Client: A lysine on my target, a tetratricopeptide repeat-containing protein from Desulfovibrionaceae, lies surrounded by acidic and hydrophobic side chains from my 66-residue minibinder.

Target: MAKSKDSESKKKVDLSRRNFLMGFRRLKKQEPEEEAAPQASLDETYALLRDANLAFRDEEYEKARDLYKEFLMEEPRNADARLRLGRCLYKLGKFIQAKVEFERVLRERRDDKQAMLHLGLALARMNKPGKAAVIWQMYFDPEAIPVQREINVQLAFLESDDMEAPDGGTMADAVEAAMEEWTRQQS

Starting binder: MLLLFLFRRFDDEHSERAKKIFKRFLKKMRSDDDDDDDFDEFLMDQFADFLRLKLKLSGATDDDDR

Consultant: That is the target's Lys131. Every structure here is computed, and all effects on binding are a model's estimates, not measurements. Residues we discuss up to position 66 are the binder's; higher numbers are the target's.

Client: What does a mutant with F25L, S31D, D34T and F42A do?

Consultant: Predicted affinity decreases sharply, with no reliable placement on the target. The edits remove loop Asp34's salt bridges to Lys128 and Lys131, and helix 3's Phe42 ring against Glu103, Leu106 and Arg107. Either loss could matter.

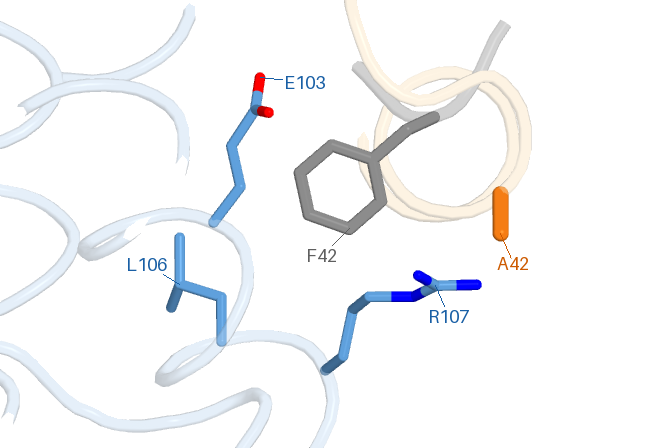
F42A near target Glu103, Leu106 and Arg107, with the old side chain gray, the new orange and target residues blue. Each close-up shows one of several predicted models, with close polar atoms joined by dashes; a bond that most other predictions lack is treated as absent in the text.

Client: And K28I with D36Y?

Consultant: It ranks about level with the start, which we keep. In helix 2, position 28 trades Leu158 for Gly130. Loop Tyr36 gives up the salt bridge to Lys99, which may therefore be dispensable.

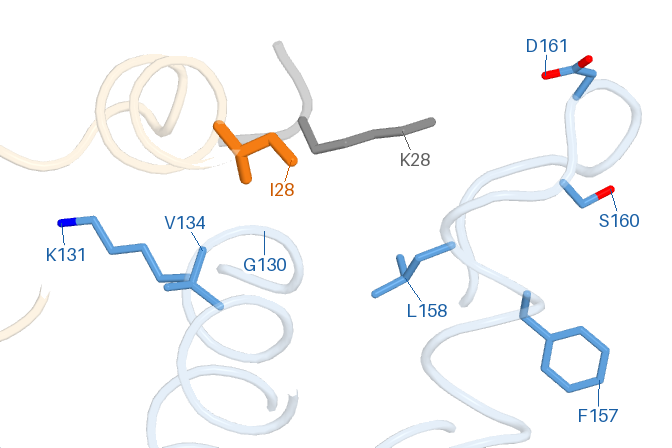
K28I near target Gly130, Phe157 and Leu158.

Client: What about Q46D and F47M?

Consultant: They are predicted to impair binding severely, leaving no dependable pose. In helix 3, Gln46 hydrogen-bonds to Arg110, and Phe47 covers Val134, Gln137 and Met138. Aspartate may be too short, or methionine a poor substitute for a flat ring.

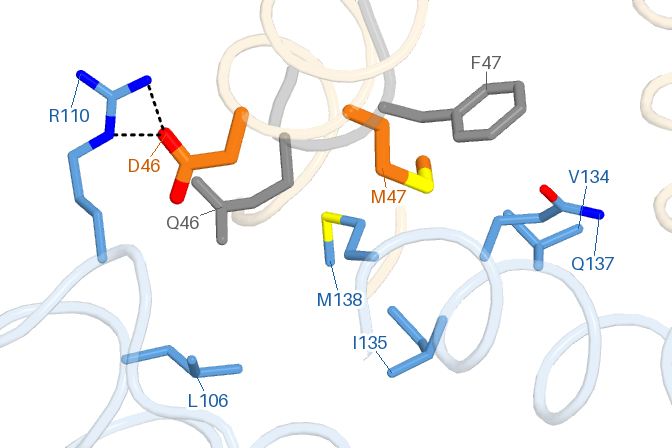
Q46D and F47M near target Arg110, Val134 and Met138.

Client: How do L43F and K54A fare?

Consultant: The mutant ranks far lower and cannot be docked with confidence. Both sit in helix 3, where Lys54 has no lasting contact but Leu43 nestles against Lys131, Val134 and Ile135. I suspect phenylalanine crowds that space.

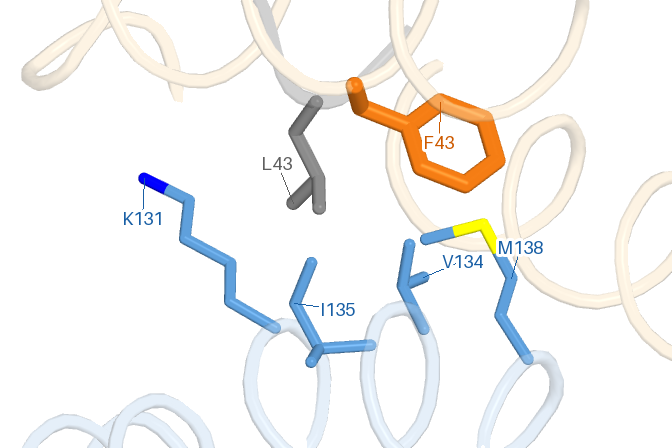
L43F near target Lys131, Val134 and Ile135.

Client: Suppose we make F25A and F42W?

Consultant: Predicted affinity increases, making this the best design so far. Trp42 keeps the old ring's contacts and reaches Leu119, plausibly filling the hollow better. Ala25 in helix 2 only grazes Val134 and Gln137, and Gln46 loses some contact with Arg110. Neither edit can take sole credit.

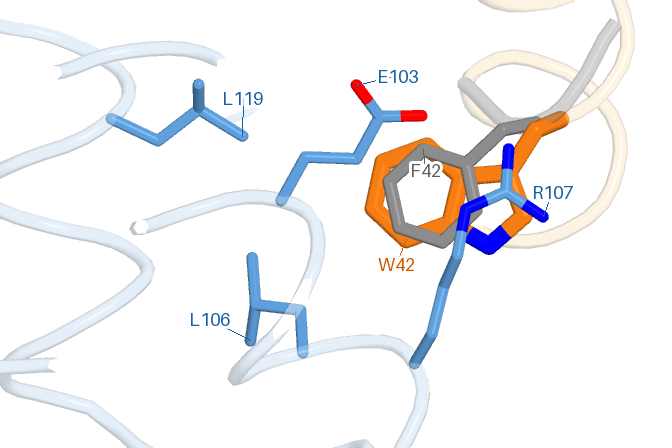
F42W near target Glu103, Leu106, Arg107 and Leu119.

Client: Building on that, D49L and F50S?

Consultant: The pair underperforms in silico. Farther along helix 3, Leu49 still touches Arg110 but cannot form aspartate's salt bridge, while Ser50 keeps Met138 and loses Gln137. The missing charge pair may be the cost.

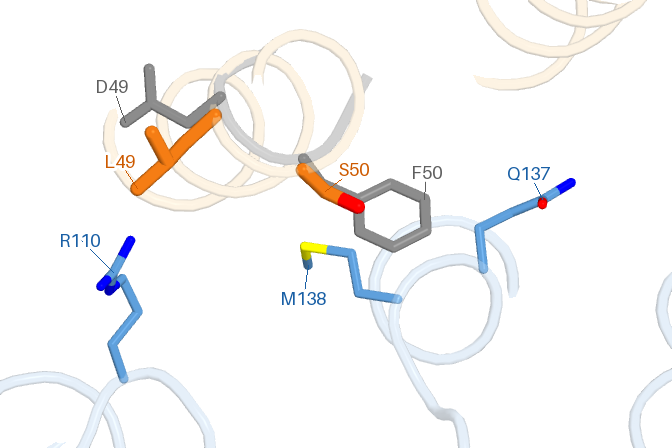
F50S and D49L near target Arg110, Gln137 and Met138.

Client: What of D45N with F50M?

Consultant: That ranks lower than the best design so far. Position 45 in helix 3 makes no persistent contact either way, and Met50 retains Gln137 and Met138. Phe47 loses Met138, but the contacts offer no clear explanation.

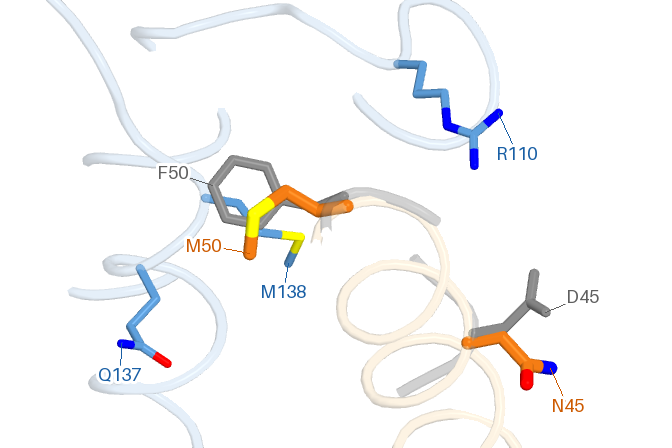
F50M and D45N near target Arg110, Gln137 and Met138.

Client: How about R24Y, K28E, D40P and D49N?

Consultant: Predicted affinity decreases. The binder shifts, with Glu28 leaving the backbone around Ser160 for Gly130 and Lys131. Salt bridges disappear from helix 2's position 24 to Asp161, from 40 to Lys131 and from 49 to Arg110. Proline may also strain helix 3.

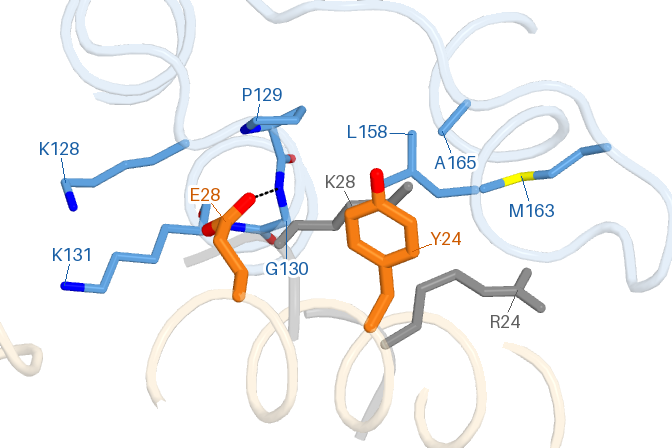
K28E and R24Y near target Gly130, Lys131 and Leu158, with the old binder overlaid on the new pose.

Client: And L43F paired with F50M?

Consultant: It ranks far lower. The pose moves: Phe43 leaves Lys131 for Met138, Met50 loses Gln137, and Phe39 loses Lys99. This again suggests that a ring at 43 is too bulky, though it is not the only edit.

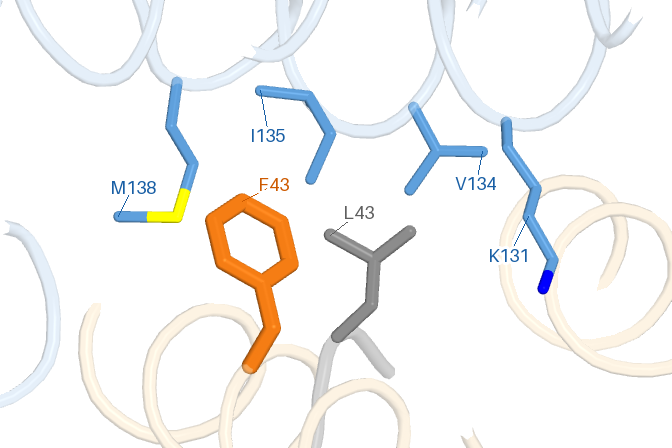
L43F near target Lys131, Val134, Ile135 and Met138.

Client: What happens with K28I, D34F, L43F and Q46L?

Consultant: Binding is predicted to suffer badly, and no credible complex emerges. Besides putting a ring at 43, this removes Asp34's charge beside Lys128 and the side chains that hydrogen-bond from 28 and 46. Hydrophobic replacements cannot supply those interactions.

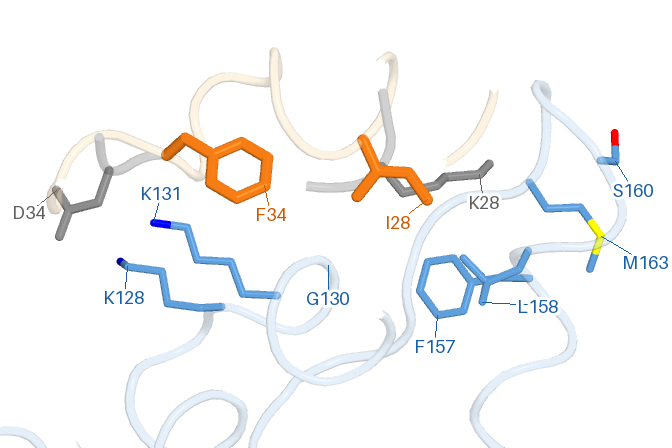
K28I and D34F near target Lys128, Gly130 and Phe157, with the mutant overlaid on the earlier pose.

Client: W42K and Q46W?

Consultant: They underperform heavily in silico, without a trustworthy pose. Lysine would replace the ring on Leu106 and Leu119 with a positive charge near Arg107. Tryptophan may be too large for Gln46's place between Arg110 and Met138.

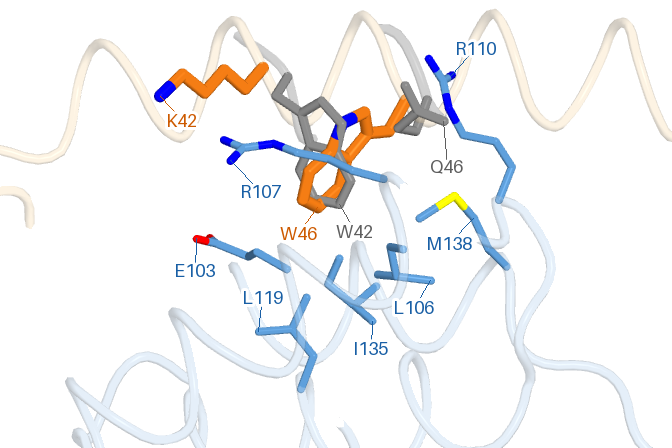
Q46W and W42K near target Leu106, Arg107, Arg110 and Met138.

Client: What about R24Q, F50S and L53D?

Consultant: Predicted affinity decreases steeply, and the binder's placement is uncertain. Arg24's salt bridge to Asp161 goes, as does the ring on Gln137 and Met138. Leu53 has no regular target contact, so a charge there might instead disturb helix 3 or the fold.

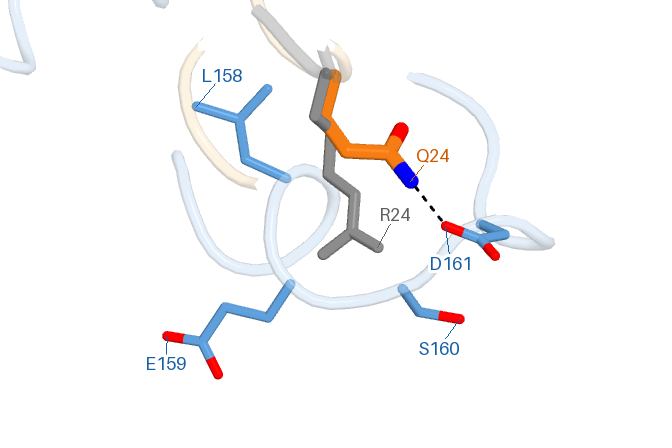
R24Q near target Leu158, Glu159, Ser160 and Asp161.

Client: Then D34E, F39Q, L43M and F47H?

Consultant: This mutant ranks much lower, with no convincing pose. Phe39, early in helix 3, lies against Leu119, Leu123, Lys99, Glu103 and Lys131. Making it and Phe47 more polar while altering Leu43 probably weakens the hydrophobic center.

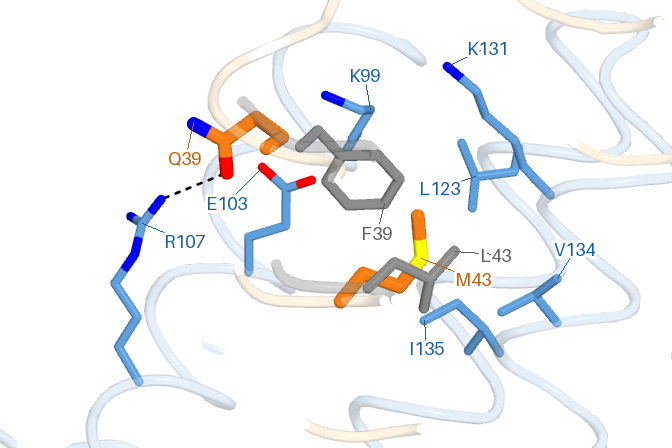
F39Q and L43M near target Leu123, Lys131, Val134 and Ile135.

Client: How do A25Q, K28L, F39K and Q46D compare?

Consultant: They are predicted to impair binding greatly, and the model cannot settle on a complex. Lys39 would put a positive charge between Lys99 and Lys131 in place of a ring, and Asp46 may fall short of Arg110. The helix 2 edits cannot be judged separately.

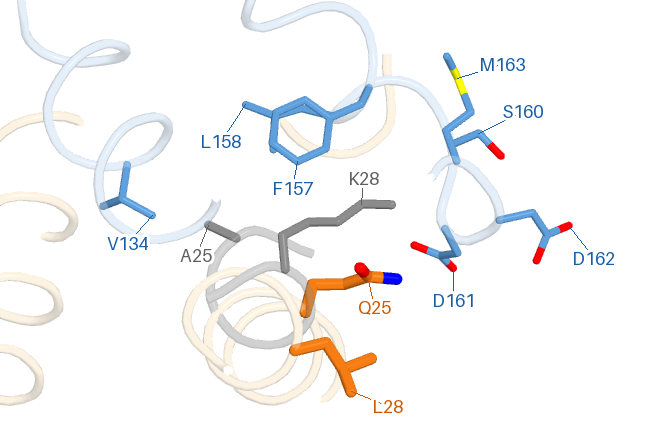
K28L and A25Q near target Val134, Phe157 and Leu158, with the mutant overlaid on the earlier pose.

Client: And A18F, R24Q, K28L and M29V, all in helix 2?

Consultant: The mutant outperforms in silico and becomes the best design so far. Leu28 exchanges backbone hydrogen bonds for packing against Gly130 and Val134, keeping Phe157. Val29 adds Val134 to its Lys131 contact. Gln24 loses the Asp161 salt bridge but still hydrogen-bonds to Leu158's backbone, and Phe18 stays clear of the target. Better hydrophobic coverage around Val134 is a plausible reason.

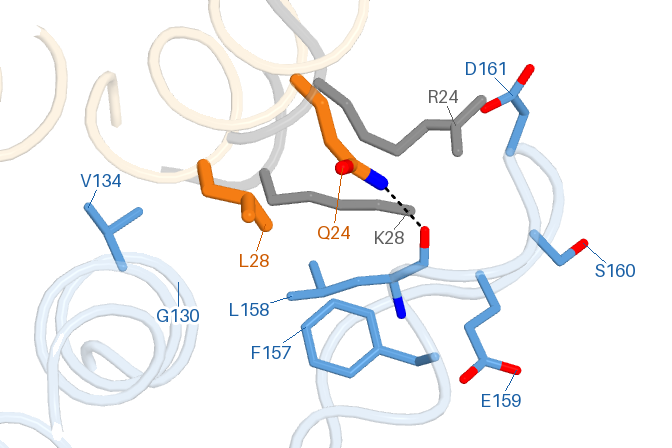
K28L and R24Q near target Gly130, Val134, Phe157 and Leu158.

Client: From there, K20Y, V29W, D40Q and F50Y?

Consultant: Predicted affinity decreases drastically, with no reliable pose. Lys20 in helix 2 only brushes Asp161, and Tyr50 keeps a ring. Likelier causes are tryptophan crowding Lys131 and Val134, or Gln40 giving up the salt bridge to Lys131.

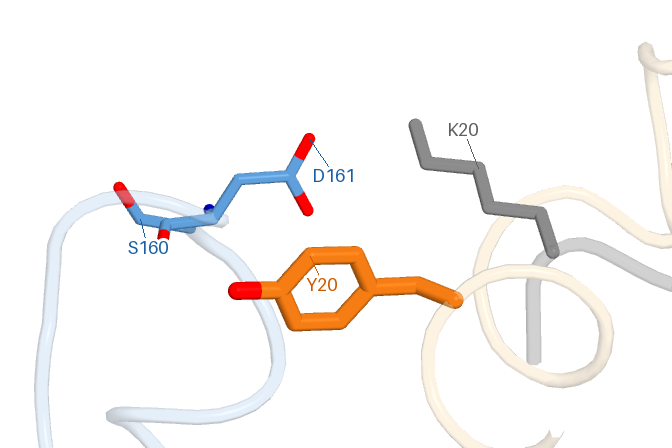
K20Y near target Ser160 and Asp161, with the mutant overlaid on the earlier pose.

Client: What do L3P, D33N and F50S do?

Consultant: They are predicted to improve binding and are carried forward. Loop residues Pro3 and Asn33 make no sustained contact, and Ser50 keeps only Met138. Elsewhere, Leu28 gains Leu158, Asp32 packs against Gly130, and Asp34 forms a salt bridge with Lys131. The binder may seat better, though the contacts do not show which edit is responsible. Position 50 evidently can do without a ring here.

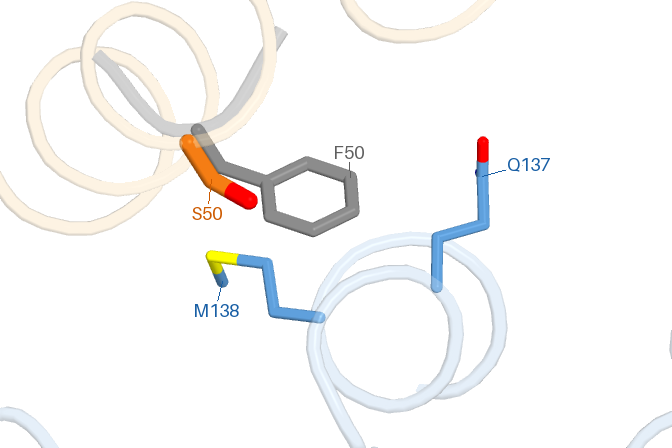
F50S near target Gln137 and Met138.

Client: Which design is best overall?

Consultant: That last mutant ranks far higher than the start, with a confidently predicted interface. It carries L3P, A18F, R24Q, F25A, K28L, M29V, D33N, F42W and F50S.

Final binder: MLPLFLFRRFDDEHSERFKKIFKQALKLVRSDNDDDDDFDEWLMDQFADSLRLKLKLSGATDDDDR

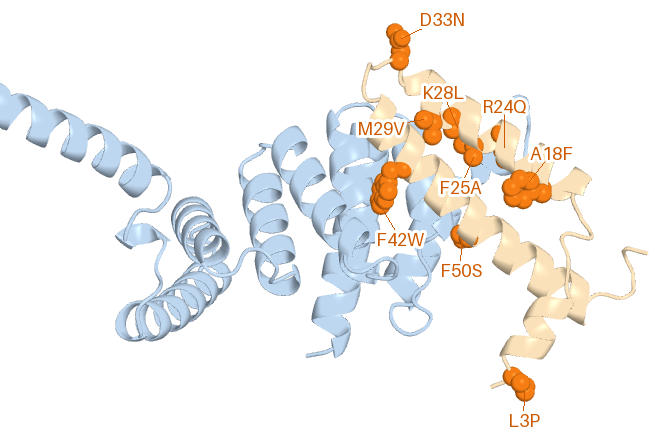
The final complex, with the target pale blue, the binder pale orange and side chains that differ from the start as orange spheres.

Client: So what does this target want?

Consultant: The predictions favor a hydrophobic stripe along binder helix 3: Phe39 against Leu119 and Leu123, a large ring such as Trp42 against Leu106 and Leu119, Leu43 against Val134 and Ile135, and Phe47 against Val134 and Met138. Helix 2 adds modest aliphatic side chains, Leu28 and Val29, around Val134, with Gln24 bonding to Leu158's backbone.

They also favor acids facing the target's positive charges: Asp32, Asp34 and Asp40 around Lys128 and Lys131, Asp38 at Arg107, and Asp49 at Arg110. Gln46 is worth keeping, since every mutant replacing it ranks far lower, while position 50 can be small.

They disfavor polar or charged residues at 39, alanine or lysine at 42, phenylalanine at 43, tryptophan at 29 and loss of the ring at 47. Because these edits always come in combination, each preference remains an inference.